The starting design was a 73-residue minibinder with three helices, set against a mostly helical face of its target, an NADH-ubiquinone oxidoreductase 51kDa subunit iron-sulphur binding domain-containing protein.

Starting design: PLFSRMPDDEEDMLSMTEEEMEEEMRMLMNFMRKVYGEEDTESSRRKMMISMSMIRRLYMYIMRMKMRRRLNQ

Target sequence, possibly a single domain: MNKQADIVKCIARLSLFYKHESCGQCTPCREGCNWLNKMMWRFVDGKAKPSEIDMMWELSKQIEGHTICALGDAAAWPVQGLIRHFRPELERRMAEFHAQQEALKQKKIAA

Predicted complex (target, then binder):
Amino acid sequence: MNKQADIVKCIARLSLFYKHESCGQCTPCREGCNWLNKMMWRFVDGKAKPSEIDMMWELSKQIEGHTICALGDAAAWPVQGLIRHFRPELERRMAEFHAQQEALKQKKIAA
Amino acid sequence: PLFSRMPDDEEDMLSMTEEEMEEEMRMLMNFMRKVYGEEDTESSRRKMMISMSMIRRLYMYIMRMKMRRRLNQ
């Protein structure tokens, strides 16, 4: 199936790399890469709320162009591209996760 | 810790096979071409060059981490 070749997961893994490679001298880069990574993993699992897409976009804009090094820019660009071109897919994952969680609640209540 | 982080951050990377790594790098490169490669501007080309360099660095980073784990066994 498509789980091995999941572009959202690929970008989340890339954001983890940026988090590890941040030099720590650039506080906006260090903090921003950490938040980008956390948010990306929520998108992978579909746990994010639709409003978090807009939050992620705004976070990426606060990082892009506000760091000393280009790493912050590089961290922001894949996220921005994903949101701009794949927003419906992100929303689809969120709907699927919510439906699955609701179904699990019903099974636990019935048990 | 007071809250749970994503478990196995580094373990998730280290568990990838070489085939999985190559597929992910290919997916990332194709993605960046799709979302930024349509514009023929200096800005778009710069983003593509930097992003491709960083994707290659991710690959080498994972390979180095896997090599260190092997040596520690």

The binder's first helix lay over target Arg13 and Leu16. Its second ran from target Ile7, Cys10 and Ile11 to the patch around Pro78 and Gly81, and its third covered target Leu14, Phe17 and Trp77. Salt bridges joined binder Asp12 and Glu24 to target Arg13, and binder Arg57 to target Glu21.

Nothing was measured at the bench; all structures and effects on binding were computed. In each round a script mutated the parent sequence, the best design so far, and only a predicted improvement was carried forward.

Round 1 made Leu58Phe in the third helix, where the leucine touched target Leu14 and Phe17. The variant was predicted to bind the target better and became the parent sequence. The phenylalanine kept those contacts and also reached target Arg13, while binder Ile55 met target Leu14 and binder Lys47 formed a salt bridge with target Glu64. The larger nonpolar side chain probably filled this patch more completely.

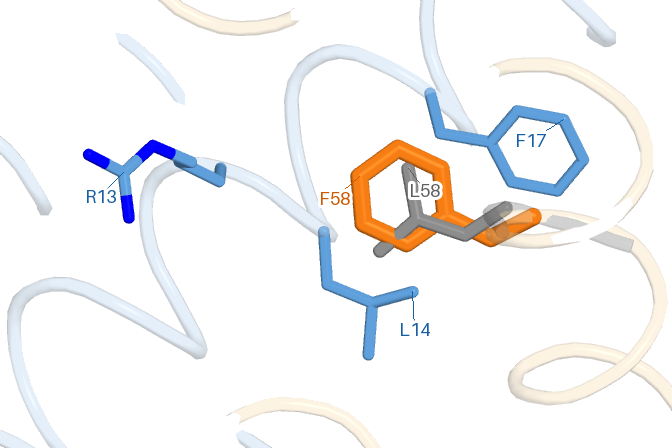
Leu58Phe beside target Arg13, Leu14 and Phe17, with the old side chain gray, the new one orange and target residues blue. Only one of the repeated predictions is pictured each time, with dashes for its possible hydrogen bonds; the text goes by what most predictions agree on, which may be fewer bonds.

Round 2 combined Asp9Gln in the first helix with Tyr61Phe in the third. Asp9 had no steady contact in this parent, and Tyr61 rested on target Phe17. The pair increased the binder's predicted affinity, and both were kept. Gln9 lay against target Leu16 and Trp41 and hydrogen-bonded to Asn37 and Trp41, while Phe61 touched target His20 as well as Phe17. Either the new hydrogen bonds or the less polar ring could have helped.

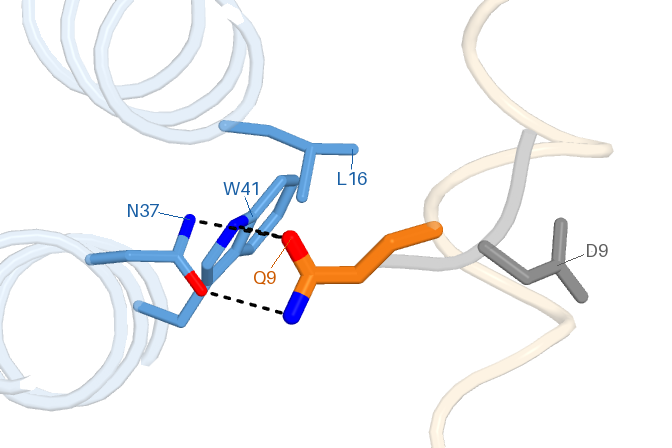
Asp9Gln with target Leu16, Asn37 and Trp41.

Round 3 made Phe31Met and Val35Met in the second helix. Phe31 sat among target Ile7, Ile11, Pro78, Leu82 and Phe86, and Val35 against target Gly81 and His85. Together the mutations reduced modelled binding. Met31 gained target Gly81 but lost Leu82, Met35 traded target His85 for Gln80, and binder Tyr36 lost its hydrogen bond to the backbone of target Trp77. Flexible methionines may have fitted less snugly than the ring and the compact valine, though neither was tried alone.

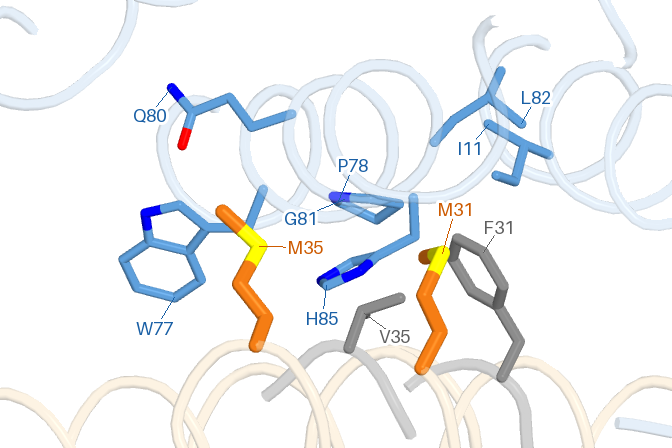
Phe31Met and Val35Met among target Ile11, Trp77, Pro78, Gln80, Gly81, Leu82 and His85.

Round 4 made Glu24Leu in the second helix, where the glutamate touched target Cys10 and formed a salt bridge with Arg13. Computed affinity improved, and the variant became the parent sequence. Leu24 nestled against both target residues, while binder Pro7, Met13 and Met27 gained contacts with target Trp41, Arg13 and Cys10, respectively. Nonpolar packing against the cysteine and the arginine's long side chain was apparently worth more than this charge pair.

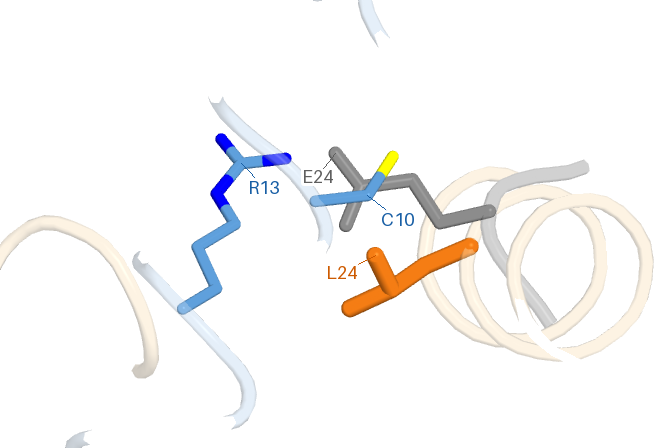
Glu24Leu with target Cys10 and Arg13.

Round 5 paired Met13Lys with Phe58Tyr. Met13, in the first helix, lay on target Arg13 and Leu16, and Phe58 on target Arg13, Leu14 and Phe17. The variant was expected to show far weaker binding than the parent sequence. Lys13 only grazed its partners, Tyr58 lost target Arg13, and binder Gln9 lost its hydrogen bond to target Asn37. A positive charge beside the arginine and a hydroxyl in a nonpolar patch were both plausible costs.

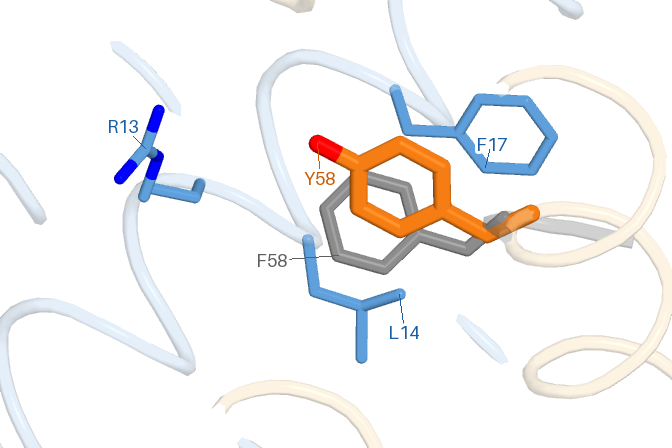
Phe58Tyr with target Arg13, Leu14 and Phe17.

Round 6 combined Arg5Asn, at a loop position without steady target contact, with Phe58Gln, which replaced the ring lying on target Arg13, Leu14 and Phe17. The variant was predicted to bind far worse. Asn5 also found no partner. Gln58 stayed against target Leu14 and Phe17 and hydrogen-bonded to the Leu14 backbone, but lost Arg13. That bond probably could not repay the loss of the ring, although the loop mutation may have contributed.

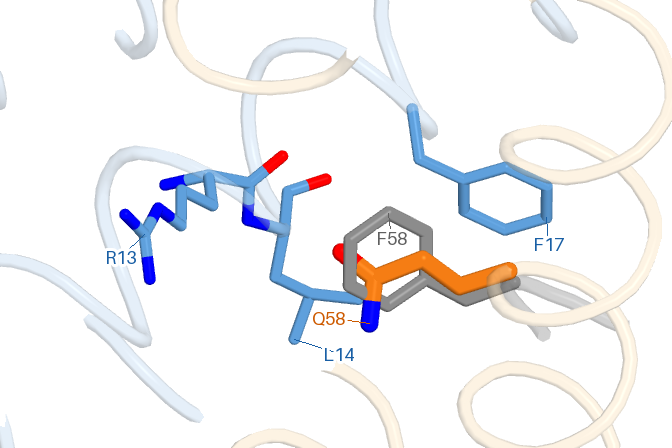
Phe58Gln with target Arg13, Leu14 and Phe17.

Round 7 made Leu28Thr and Phe61Leu. Leu28, in the second helix, contacted target Cys10, Ile11 and Leu14, and Phe61 contacted target Phe17 and His20. The mutations greatly decreased the binder's computed affinity. Thr28 merely brushed target Cys10 and Leu14, Leu61 hardly reached target Glu21, and binder Met54 and Arg57 came off target Phe17. Both smaller side chains seemed to leave gaps, and their effects could not be separated.

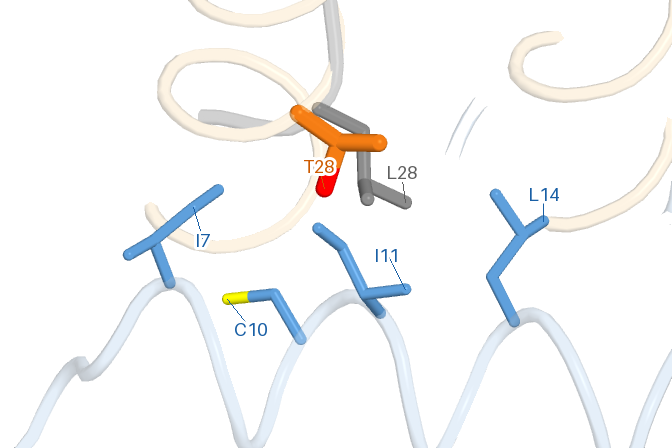
Leu28Thr with target Ile7, Cys10, Ile11 and Leu14.

Round 8 tried Phe61Arg alone, replacing the ring against target Phe17 and His20. The mutation reduced predicted binding. Arg61 kept target Phe17 and formed a salt bridge with Glu21 but lost His20, and binder Met54 slipped off target Phe17. The charge pair appeared to be a poor exchange for aromatic packing.

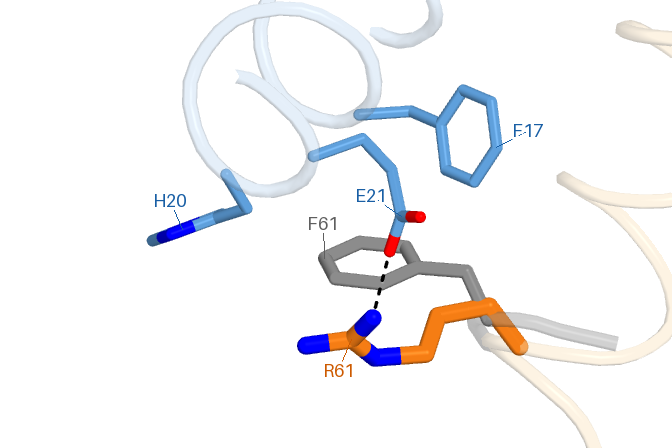
Phe61Arg with target Phe17, His20 and Glu21.

Round 9 made Leu28Ile, where the leucine met target Cys10, Ile11 and Leu14. Modelled affinity held steady, and the parent sequence was retained. Ile28 kept only target Leu14, so the contacts alone did not explain the tolerance. Preserving the side chain's size and nonpolar character may have been enough.

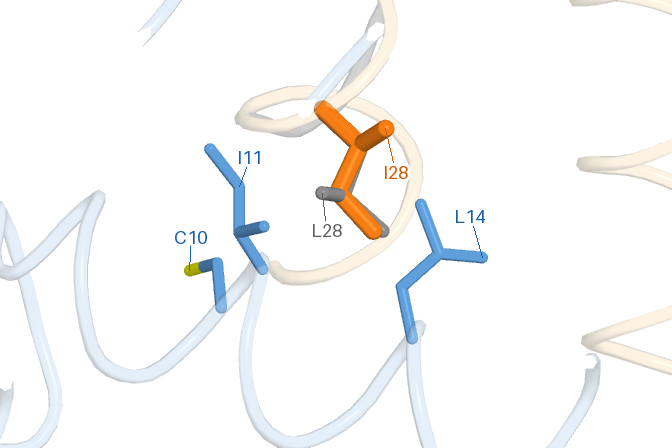
Leu28Ile with target Cys10, Ile11 and Leu14.

Round 10 made Leu24Phe at the position resting on target Cys10 and Arg13. Much weaker binding than the parent's was predicted. Phe24 touched the same residues, and binder Asp12 gained a salt bridge to target Lys9, but binder Pro7, Met13 and Met54 lost target Trp41, Arg13 and Phe17, respectively. The ring was probably too bulky for a site that suited leucine, and disturbed packing elsewhere.

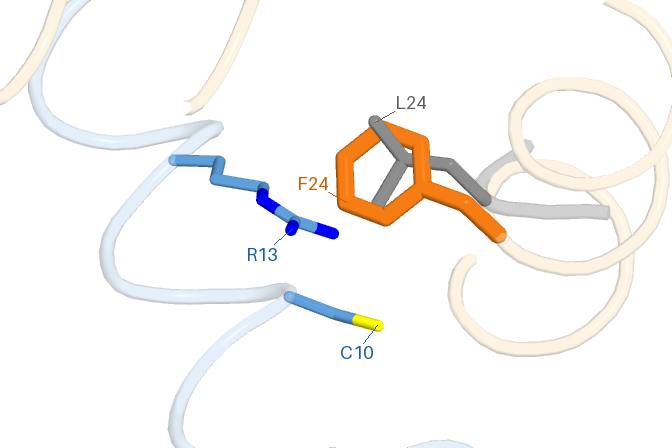
Leu24Phe with target Cys10 and Arg13.

Round 11 made Met27Lys in the second helix, where the methionine stretched across target Ala5, Asp6, Ile7 and Cys10. The variant was predicted to bind about as well and was not adopted. Lys27 retained target Ala5 and Cys10, and binder Met6 picked up target Lys38. The lysine's carbon chain may have stood in for methionine while its charge stayed exposed to water.

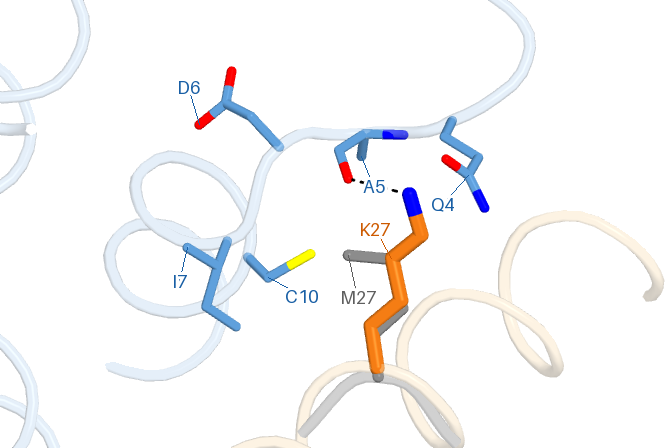
Met27Lys with target Gln4, Ala5, Asp6, Ile7 and Cys10.

Round 12 paired Ser15Asp, at a first-helix position with no steady contact, with Phe61Lys, where the ring met target Phe17 and His20. The pair decreased the binder's predicted affinity. Asp15 remained unengaged, and Lys61 kept target Phe17 but exchanged His20 for a salt bridge with Glu21. Binder Gln9 also lost target Leu16 and Asn37. The resemblance to Phe61Arg suggested that losing the ring mattered, without ruling out an effect of Asp15.

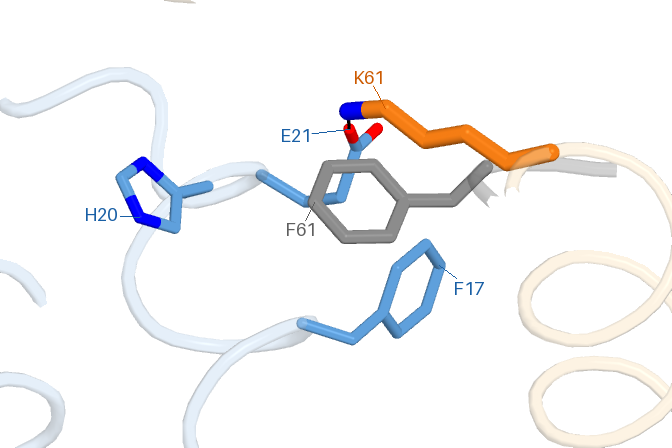
Phe61Lys with target Phe17, His20 and Glu21.

Round 13 made Met13Phe, where the methionine lay over target Arg13 and Leu16. In this binder, the mutation reduced computed binding. Phe13 kept both partners, but binder Pro7 and Met54 lost target Trp41 and Phe17, and the hydrogen bond from binder Gln9 to target Asn37 disappeared. The rigid ring may have shifted the first helix where methionine could adapt.

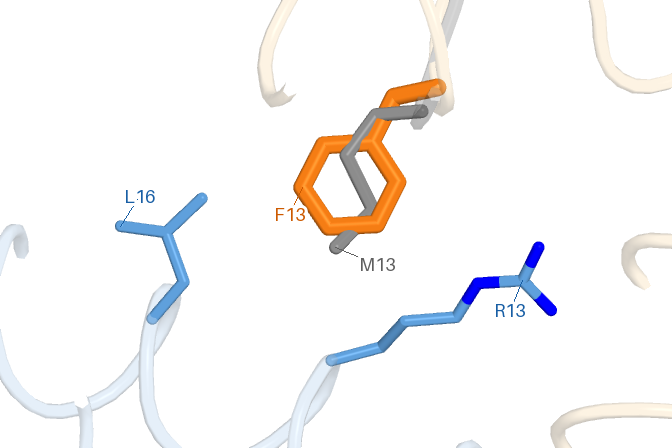
Met13Phe with target Arg13 and Leu16.

Round 14 made Met16Tyr in the loop after the first helix, where the methionine touched target Arg13. Predicted affinity declined sharply. Tyr16 kept that contact, added a hydrogen bond to it and reached target Lys3. However, binder Leu24 lost target Arg13, and binder Pro7 and Met54 again lost target Trp41 and Phe17. Making room for the tyrosine seemingly cost more than its own contacts supplied.

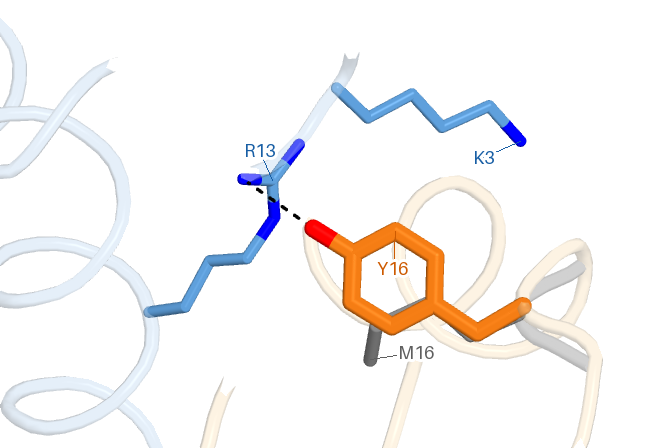
Met16Tyr with target Lys3 and Arg13.

Round 15 combined Lys47Tyr and Phe61Tyr in the third helix. Lys47 leaned on target Trp77, and Phe61 on target Phe17 and His20. The variant was expected to bind more weakly than the parent sequence. Both tyrosines kept those partners, and only the contact of binder Met54 with target Phe17 was lost, so the contacts explained little. The result agreed with round 2 in suggesting phenylalanine over tyrosine at position 61, though neither round isolated that choice.

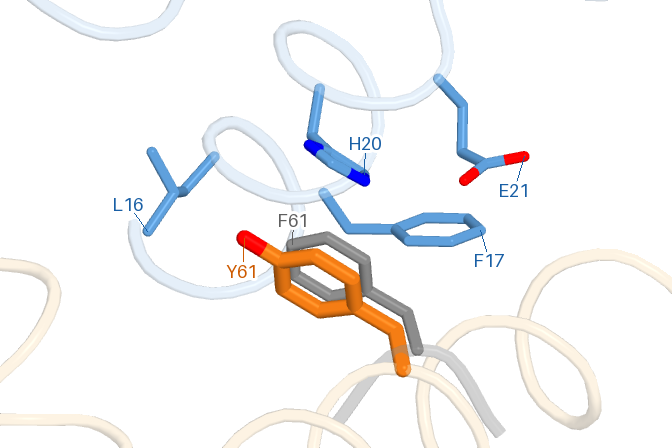
Phe61Tyr with target Leu16, Phe17, His20 and Glu21.

Round 16 made Phe58Val, replacing the ring that spanned target Arg13, Leu14 and Phe17. The variant was predicted to bind worse. Val58 reached only target Phe17, although binder Ile55 gained contact with target Leu14. Together with round 1, this suggested that nonpolar character alone was insufficient here and that reach also mattered.

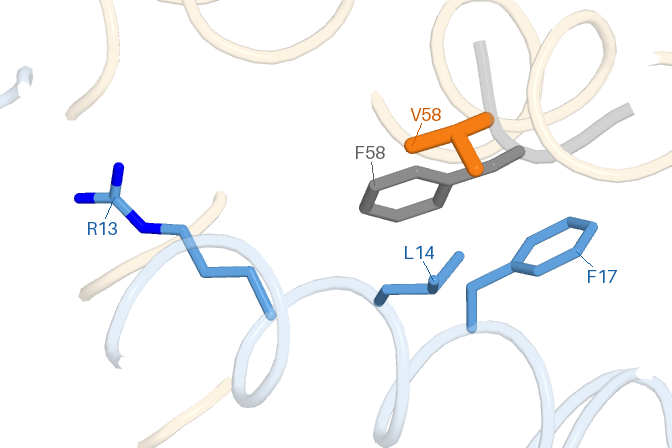
Phe58Val with target Arg13, Leu14 and Phe17.

Round 17 made Lys47Arg, where the lysine lay against target Trp77. The mutation did not appreciably alter the binder's modelled affinity and was not kept. Arg47 rested on the same tryptophan, probably because either long, positively charged side chain could lie along its ring.

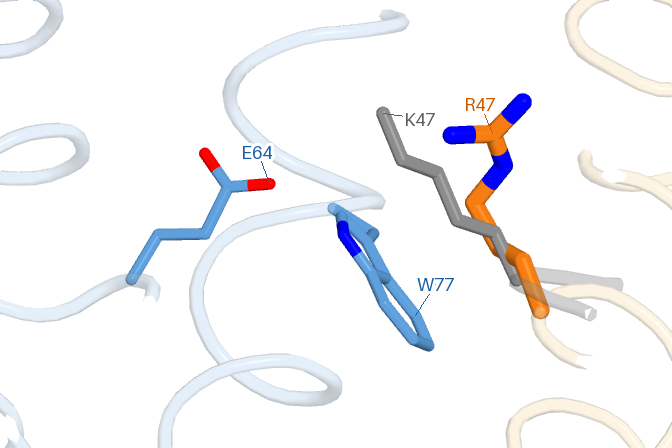
Lys47Arg with target Glu64 and Trp77.

Round 18 made Leu28Pro, where the leucine faced target Cys10, Ile11 and Leu14. The mutation severely reduced predicted binding. The variant could not be placed reliably on the target, so no new contacts could be assigned. Proline lacks the backbone hydrogen that helical hydrogen bonding requires, and it probably disrupted the second helix.

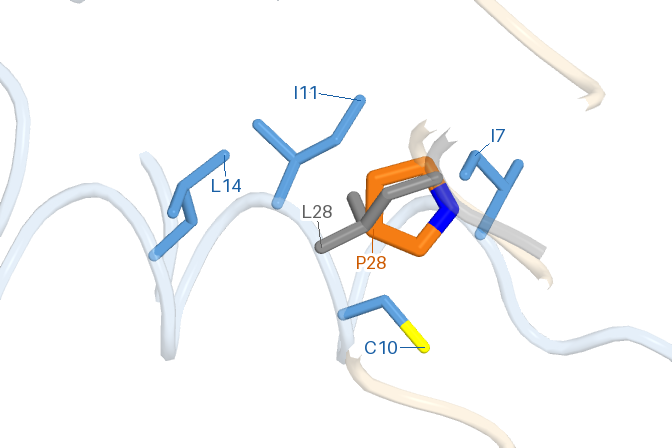
Leu28Pro with target Ile7, Cys10, Ile11 and Leu14.

Round 19 paired Glu20Gln in the second helix with Arg46Thr in the third. Glu20 had no steady contact, and Arg46 only skimmed target Trp77. Computed affinity stayed about level, and the parent sequence stood. Neither new residue engaged the target steadily, which suggested that both positions contributed little to the interface.

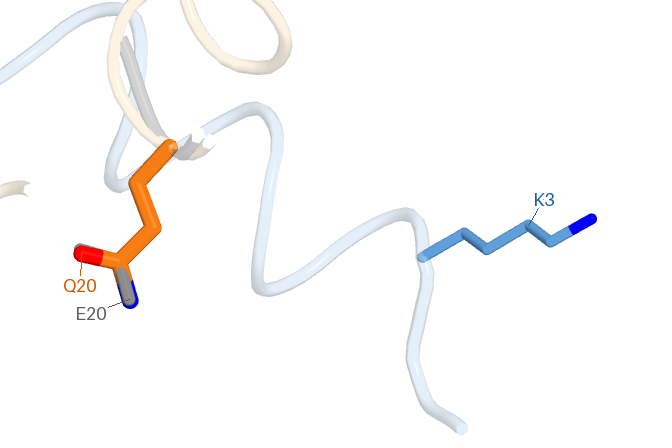
Glu20Gln with target Lys3.

The best design overall came from round 4 and carried Asp9Gln, Glu24Leu, Leu58Phe and Tyr61Phe. It was predicted to bind far better than the starting design, with a confidently modelled interface.

Final design: PLFSRMPDQEEDMLSMTEEEMEELMRMLMNFMRKVYGEEDTESSRRKMMISMSMIRRFYMFIMRMKMRRRLNQ

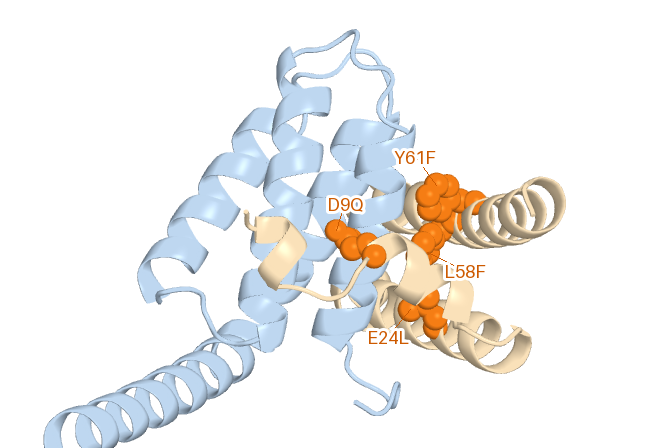
The whole final complex, with the target pale blue, the binder pale orange and the side chains that differ from the start as orange spheres.

The predictions favored well-fitted nonpolar side chains along the target helix running from Cys10 to His20. The clearest preferences were phenylalanine at binder position 58, spanning target Arg13, Leu14 and Phe17, and leucine at 24, against target Cys10 and Arg13. Binder Phe61, on target Phe17 and His20, and binder Gln9, hydrogen-bonded to target Asn37 and Trp41, were favored as a pair. Binder position 28 suited leucine or isoleucine, and positions 13 and 16 did best with flexible methionine. Binder Phe31, Val35 and Tyr36 covered the patch around target Pro78 and Gly81, while binder Asp12 and Arg57, never mutated, supplied salt bridges. Binder positions 20, 27, 46 and 47 tolerated some change.

The predictions disfavored aromatic bulk at binder positions 13, 16 and 24 around target Arg13, methionines at 31 and 35 together, and proline at 28. Variants with smaller or more polar residues at 58 or 61 also fared worse, though many carried a second mutation. Above all, the predictions favored keeping close nonpolar packing over trading it for a new salt bridge or hydrogen bond.